Engineer: The target is a DUF1617 family protein from Vagococcus, and its site is a mostly helical surface with some loops.

Target sequence: MLTFKNSELAPVINFLTDVPLKGRTSRGRTKLVMVLSLKHQELMEDIEELKKEVGIDESLSDEEQAIPENQEKIENYNREFRQLLSEEASANFDEYSQFLEHLITGLHACEVEFSGQDSLIYDKVLDQLEQEKEGKE

Starting minibinder: MEEEEEKKLEKKQEKFLKMLKAVIEFMEFLMYNYDFDGGMFNLMDRFAKMRNKILKRFIEMDEEFEEEEEEEEERRRRRRR

The predicted pose of the binder on its target:
């Protein structure tokens, strides 16, 4: 299982989309983006469920939303939402395990310089892929 | 697979990857940097629906590619005889 925080799914997908890769490494990146995008879809569904549980009514006008009772609901939603984003998501890559070695090798060989947040994302992605490869051996 | 067919498929996949990235980046900006209010809920819902359509098409293209690759490998195996 590849593990990321819910807040990390979009940055990881965006990073993977931009990294210059070729051949089987690029195909492996495509599979990984697909798997992580499905987890991102699950997060969006969890957010919709959270809205229902809190009682958010998206059909209300801005004026209606501004009354204190509705503002309290929005505040509760925002609190729960940030907690949801801090939770971990586990993505199953077993179906595409044949690409693990190609991805690890290709990402290590990547000549693009990463800075700032991209460097942290790169390290996290490689750590997860390498842990998954070791767990399968 | 012929080099021209592979390049055509890669270009199609690259286009959908860029669209997916653009939608997800905007959703990320909204989710992480602003508290939701009434207007933001509606905007987020529209982008989530757009993302789902793009992802569905992307998965379909990937499945078609894998099916074509399996068929080509089978033909190569038969020709060696």
């Amino acid at each position: 299982m590849l593990t990321f925080k819910n807040s990390e799914l979009a940055p990881v997908i965006n990073f993977l989309t931009d990294v210059p890769l070729k051949g089987r490494t690029s195909r492996g990146r495509t599979k990984l983006v697909m798997v992580l995008s499905l987890k991102h879809q699950e997060l969006m569904e969890d957010i919709e469920e959270l809205k229902k549980e809190v009682g958010i009514d998206e059909s209300l006008s801005d004026e209606e939303q501004a009354i204190p009772e509705n503002q309290e609901k929005i505040e509760n939603y925002n609190r729960e939402f940030r907690q949801l984003l801090s939770e971990e998501a586990s993505a199953n890559f077993d179906e595409y395990s044949q690409f693990l070695e190609h991805l690890i090798t290709g990402l290590h060989a990547c000549e693009v310089e990463f800075s700032g947040q991209d460097s942290l994302i790169y390290d996290k992605v490689l750590d997860q892929l390498e842990q998954e490869k070791e767990g399968k051996e | 697979m012929e080099e021209e067919e592979e390049k055509k498929l890669e270009k199609k996949q690259e286009k959908f990857l860029k669209m997916l990235k653009a939608v997800i980046e905007f959703m990320e900006f909204l989710m992480y940097n602003y508290d939701f209010d009434g207007g933001m809920f509606n905007l987020m819902d529209r982008f989530a629906k757009m993302r789902n359509k793009i992802l569905k098409r992307f998965i379909e293209m990937d499945e078609e590619f894998e099916e074509e690759e399996e068929e080509e490998e089978e033909r190569r195996r038969r020709r060696r005889r």

Analyst: All structures and binding outcomes here are computed, not measured. Each design modifies the incumbent, the best so far, and its substitutions carry forward only after a predicted gain.

Engineer: What does Y34R+D62H do? Binder Y34 has no steady contact, while D62 forms a salt bridge with target K31.

Analyst: Computed binding holds level. R34 also lacks a steady partner. H62 loses the bridge but lies against target K31 and M34, which may compensate.

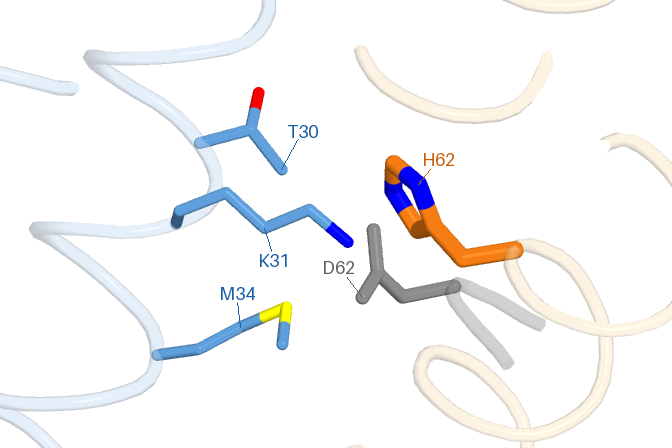
D62H near target T30, K31 and M34, with the old side chain gray, the new one orange and target residues blue. Here and below, any dashes link polar atoms that lie close in one sampled model; only those that persist from model to model count as bonds in the text.

Engineer: And I24F+M44V+R51Q? I24 touches target A10 and I13, binder M44 grazes target M44, and R51 hydrogen-bonds to target H40 and the S37 backbone.

Analyst: The modelled interface improves, so all three stay. F24 additionally reaches target S37 and H40, Q51 keeps the H40 bond, and V44 remains marginal. The larger ring plausibly fills space between target helices, though its effect isn't isolated.

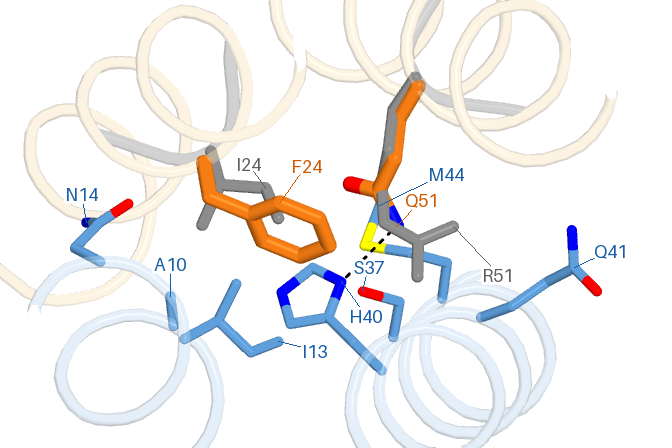
I24F and R51Q among target A10, I13, S37 and H40.

Engineer: What about Y32A+D35N+F41M? Y32 contacts target S7, P11 and L85, D35 pairs with target R82, and F41 sits among target K51, I56, E58, I74 and Y77.

Analyst: There is no clear predicted gain or loss. A32 disengages, N35 hydrogen-bonds to target R82, and M41 retains target K51, I56 and Y77. The contacts don't explain why the lost packing is tolerated.

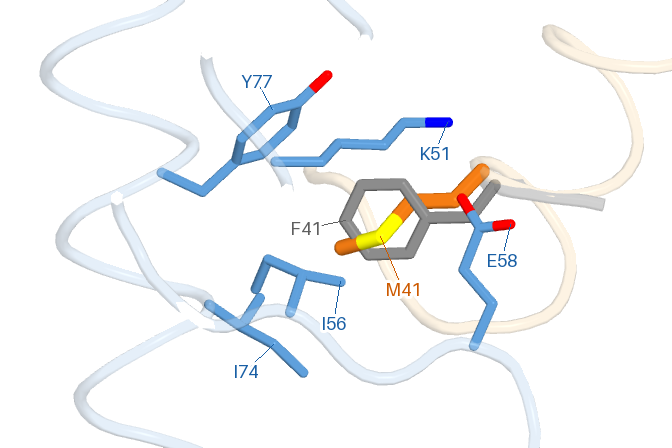
F41M beside target K51, I56, E58, I74 and Y77.

Engineer: E10L+F36Y+I59N? E10 skims target G23, F36 rests on target Y77 and F81, and I59 on target M34 and L38.

Analyst: Computed binding goes down. L10 makes only glancing contacts, Y36 loses target F81, and N59 loses target L38. Added polarity may suit these hydrophobic patches poorly.

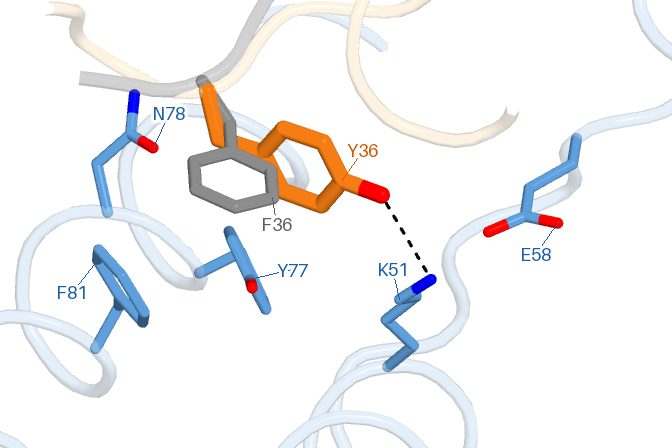
F36Y near target Y77, N78 and F81.

Engineer: How does E28A+E66D fare? E28 touches target P11 and hydrogen-bonds to target N14 and Q117. E66 forms salt bridges with target R27 and K31.

Analyst: Computed binding is essentially unchanged. D66 keeps both bridges, while A28 merely brushes target A10, suggesting those hydrogen bonds are dispensable.

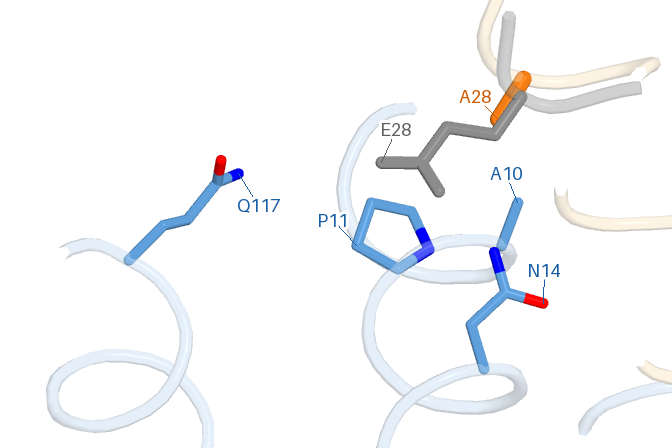
E28A with target A10, P11, N14 and Q117.

Engineer: And D62I+E69Q? These acids pair with target K31 and R27, respectively.

Analyst: A predicted loss follows, and the binder cannot be placed reliably. Removing two negative charges opposite a basic patch may be responsible.

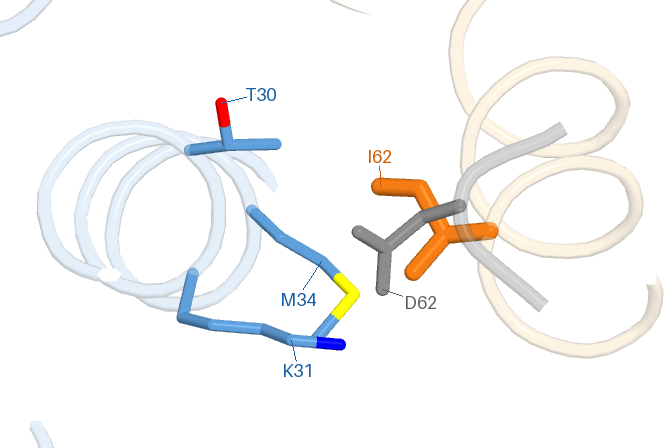
D62I near target T30, K31 and M34.

Engineer: What of F24W+E69D? F24 lies against target A10, I13, S37 and H40, and E69 pairs with target R27.

Analyst: The modelled interface deteriorates. Those contacts persist, but position 24 loses its backbone hydrogen bond to target N14, and binder E25 approaches the like-charged target D18. Tryptophan's bulk perhaps shifts the helix.

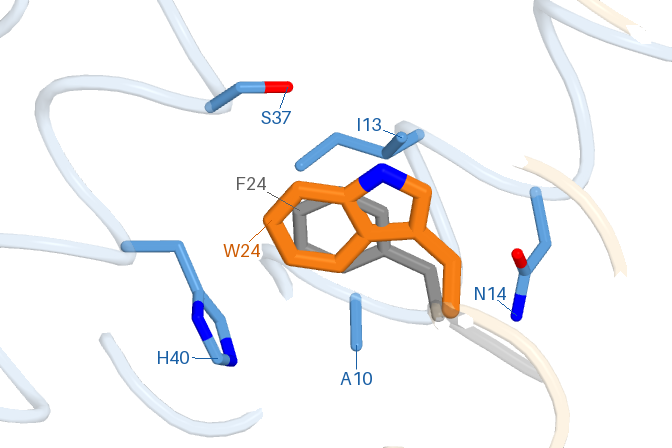
F24W among target A10, I13, N14, S37 and H40.

Engineer: L55F+F58Y? L55 meets target S37 and L38, and F58 covers target T30, V33 and M34.

Analyst: Computed binding goes down sharply, leaving no trustworthy arrangement to inspect. Both side chains grow, so crowding is possible.

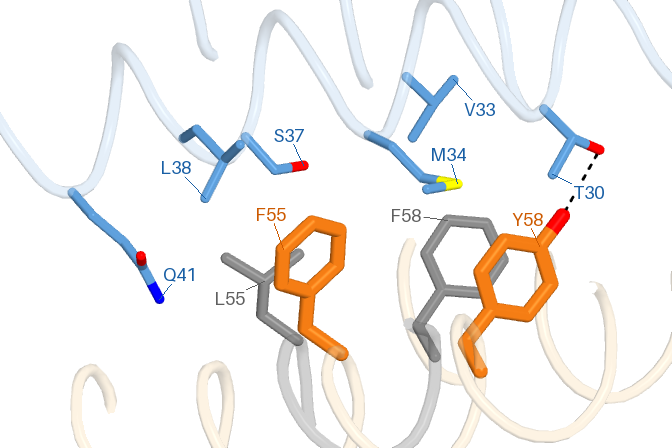
L55F and F58Y near target T30, V33, M34, S37 and L38.

Engineer: And L55T+F58Y, starting from those same contacts?

Analyst: This brings a predicted gain and becomes the incumbent. T55 preserves the packing and adds a hydrogen bond to target S37, while Y58 touches target T30 and M34. Since both designs contain Y58, position 55 separates them: small, polar threonine apparently fits where phenylalanine doesn't.

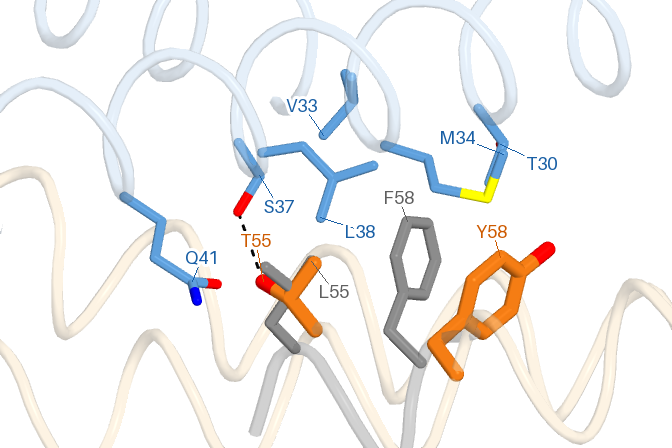
L55T and F58Y near target T30, V33, M34, S37 and L38.

Engineer: What happens with L17H+L20N? L17 nestles against target T17, R29 and V33, while L20 grazes target V33 and S37.

Analyst: The modelled interface deteriorates. H17 hydrogen-bonds to target T30 but gives up target R29 and V33, and N20 stays peripheral. The new bond probably cannot replace leucine's nonpolar packing.

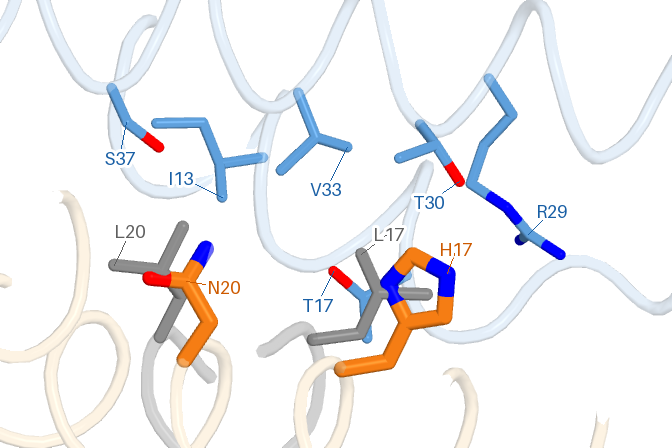
L17H and L20N beside target T17, R29, T30 and V33.

Engineer: G38I+Y58M? G38 hardly reaches target Q65 and I74, and Y58 rests on target T30 and M34.

Analyst: Computed binding goes up, and both are kept. I38 presses against target E58 and Q65, while M58 retains target M34. Isoleucine likely adds contact surface that glycine lacks, although either substitution could contribute.

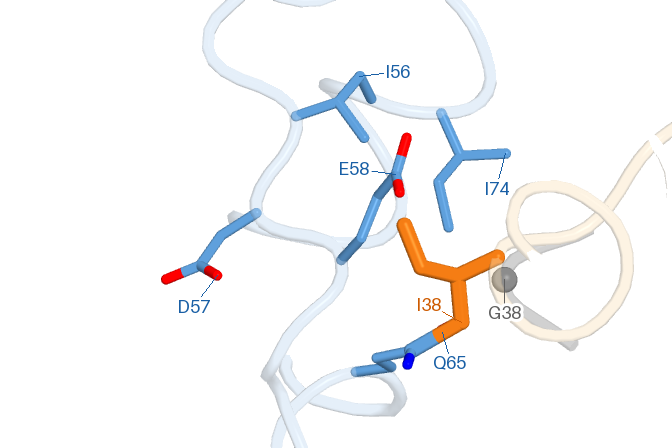
G38I near target E58, Q65 and I74.

Engineer: How about K21R+N42E? K21 lies along target N14 and T17 and pairs with target D18. N42 skims target E58.

Analyst: Computed binding stays about level. R21 reproduces lysine's contacts, presumably because both are long and positive. E42 has no lasting partner.

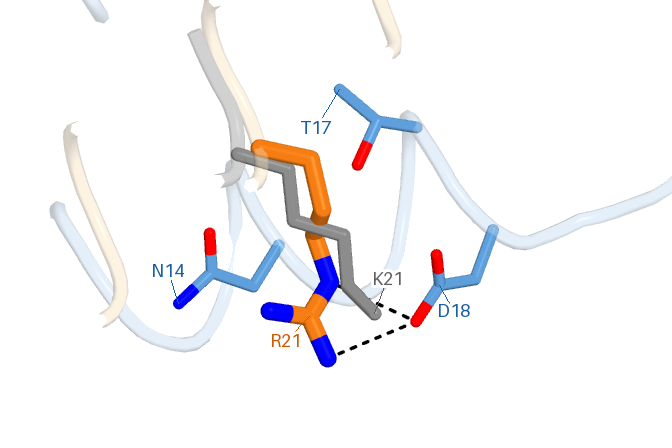
K21R with target N14, T17 and D18.

Engineer: E10K+E28W? E10 now hydrogen-bonds to the backbone of target G23, and E28 touches target P11.

Analyst: The predicted loss is large. K10 disengages, binder E6 loses its salt bridge to target R27, and W28 contacts target A10 and P11. Charge reversal near a basic region may hurt, as may tryptophan's size.

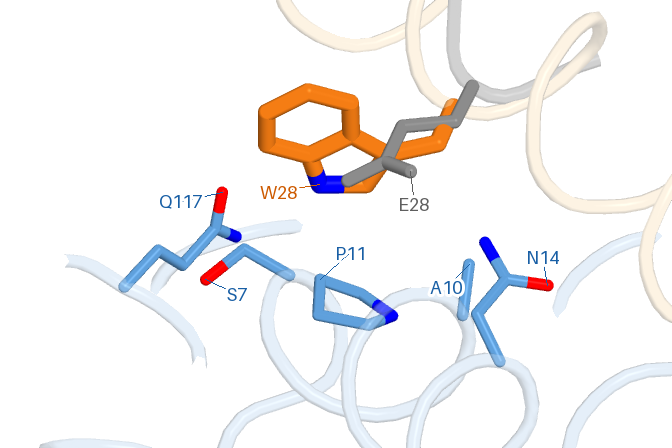
E28W near target A10, P11 and N14.

Engineer: And E10K+Y32M? E10 starts with that same bond, while Y32 contacts target S7, F81 and L85.

Analyst: Computed binding goes down. K10 again disengages, and M32 keeps only target S7. This casts suspicion on the shared E10K, without testing it alone.

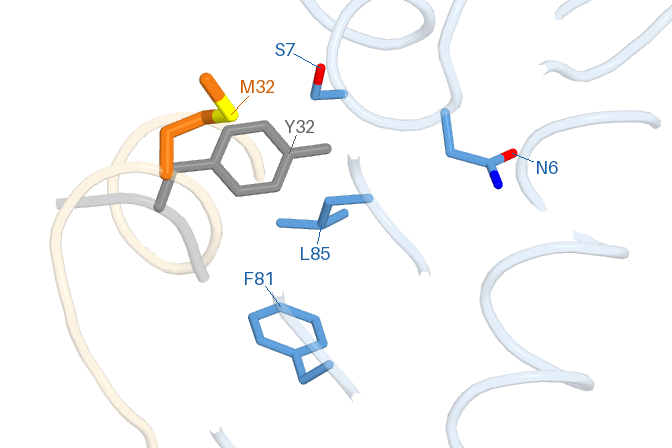
Y32M beside target S7, F81 and L85.

Engineer: What about Q13T+F36L? Q13 touches target T30. F36 leans on target Y77, its backbone bonding to target N78.

Analyst: The modelled interface is about as good as before. T13 keeps its neighbor, and L36 loses the packing but retains the backbone bond, so the ring appears optional.

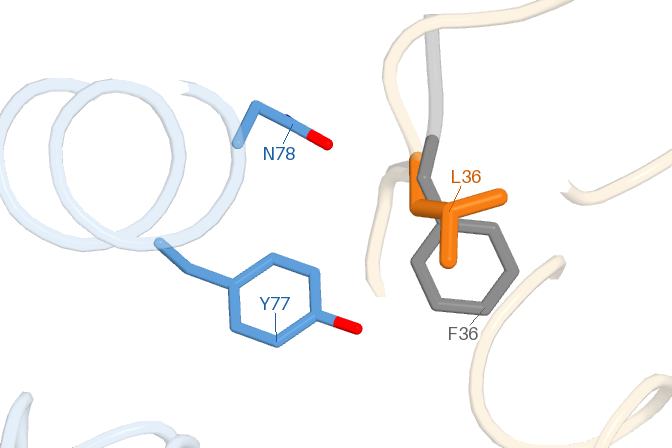
F36L with target Y77 and N78.

Engineer: L20A+E28I+F36R? L20 brushes target I13, V33 and S37, E28 meets target P11, and F36 engages target Y77 and N78.

Analyst: The modelled interface deteriorates severely. A20 makes little contact, I28 touches target A10, P11 and N14, and R36 loses both packing and backbone bond. A charge may disturb this binder loop where leucine doesn't, but the three effects are entangled.

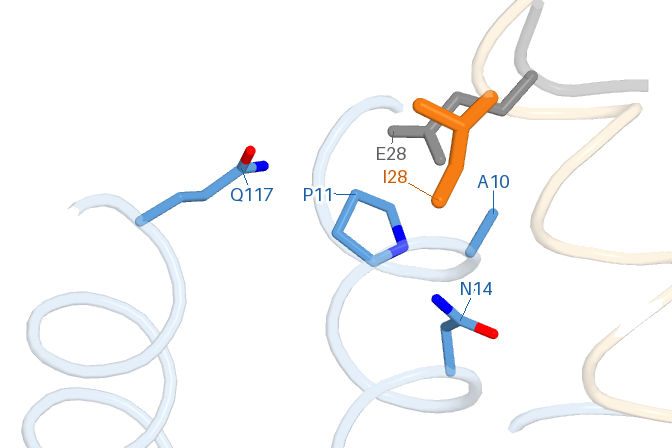
E28I near target A10, P11 and N14.

Engineer: And E25M+M58R+I59A? E25 grazes target N14, M58 contacts target M34, and I59 spans target M34 and L38.

Analyst: A large predicted loss results, with no dependable placement of the binder. Adding charge and removing bulk opposite a hydrophobic patch is a plausible cause.

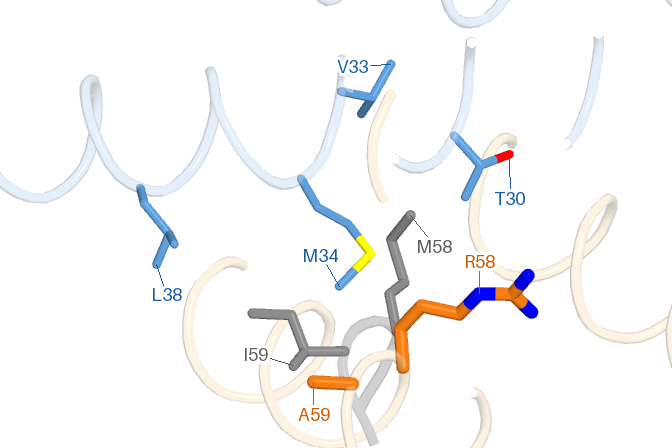
M58R and I59A near target T30, V33, M34 and L38.

Engineer: Y32E+D45S? Y32 sits against target S7, F81 and L85, and D45 lies near the like-charged target E48.

Analyst: Computed binding goes down, although S45 removes that repulsive pairing. E32 makes no steady contact. Since an earlier design tolerates alanine there, the added charge may matter more than the missing ring.

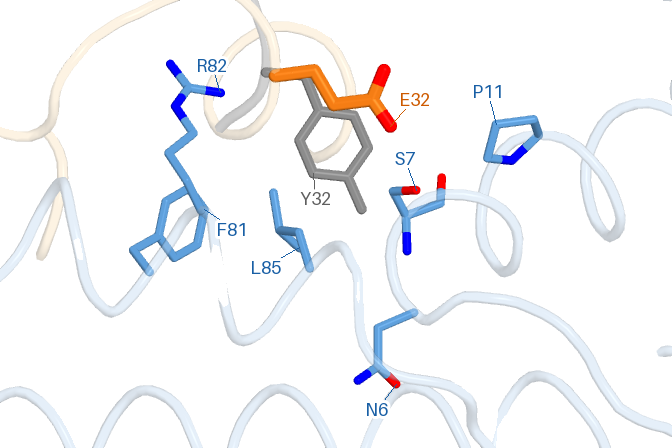
Y32E beside target S7, F81, R82 and L85.

Engineer: What does F29A+N52K do? F29 has no steady contact, and N52 hydrogen-bonds to target Q41.

Analyst: The modelled interface improves, and both carry forward. K52 lies against target Q41, binder Q51 takes over the hydrogen bond, and binder M27 meets target M44. The helices may settle differently, but the contacts don't reveal which substitution is responsible.

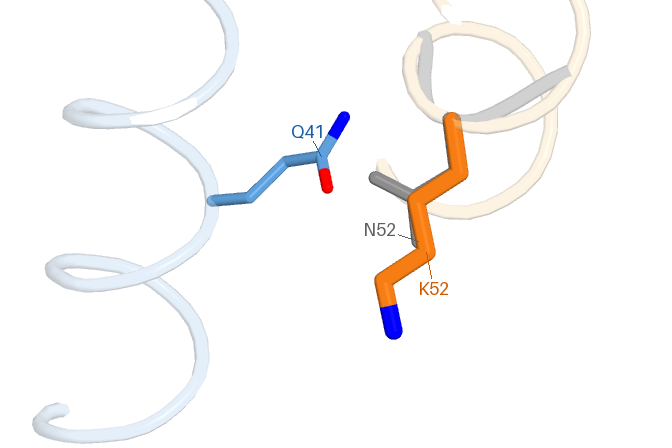
N52K with target Q41.

Engineer: Which design is best overall?

Analyst: This incumbent, with a large predicted gain over the start and a confidently modelled interface. It carries I24F+F29A+G38I+M44V+R51Q+N52K+L55T+F58M.

Final sequence: MEEEEEKKLEKKQEKFLKMLKAVFEFMEALMYNYDFDIGMFNLVDRFAKMQKKITKRMIEMDEEFEEEEEEEEERRRRRRR

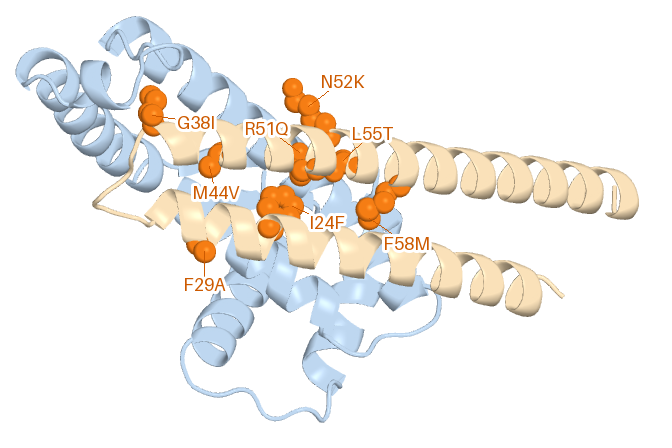
The final complex, with the target pale blue, the binder pale orange and side chains that differ from the start as orange spheres.

Engineer: What does this target want from a binder?

Analyst: The predictions favor nonpolar packing supported by matched polar groups, though grouped substitutions make individual assignments tentative. On the binder, that means leucine at 17, phenylalanine at 24, isoleucine at 38, hydrophobic residues at 36 and 41, and methionine and isoleucine at 58 and 59 against target M34. Binder T55 and Q51 supply hydrogen bonds to target S37 and Q41. A positive residue at 21 complements target D18, while acids at 6, 62, 66 and 69 face the patch formed by target R27 and K31.

Predicted losses argue against oversized rings at binder positions 24 and 55, polar replacements at 17 and 59, positive charges at 10, 36 and 58, glutamate at 32, and removing the acids at 62 and 69 together.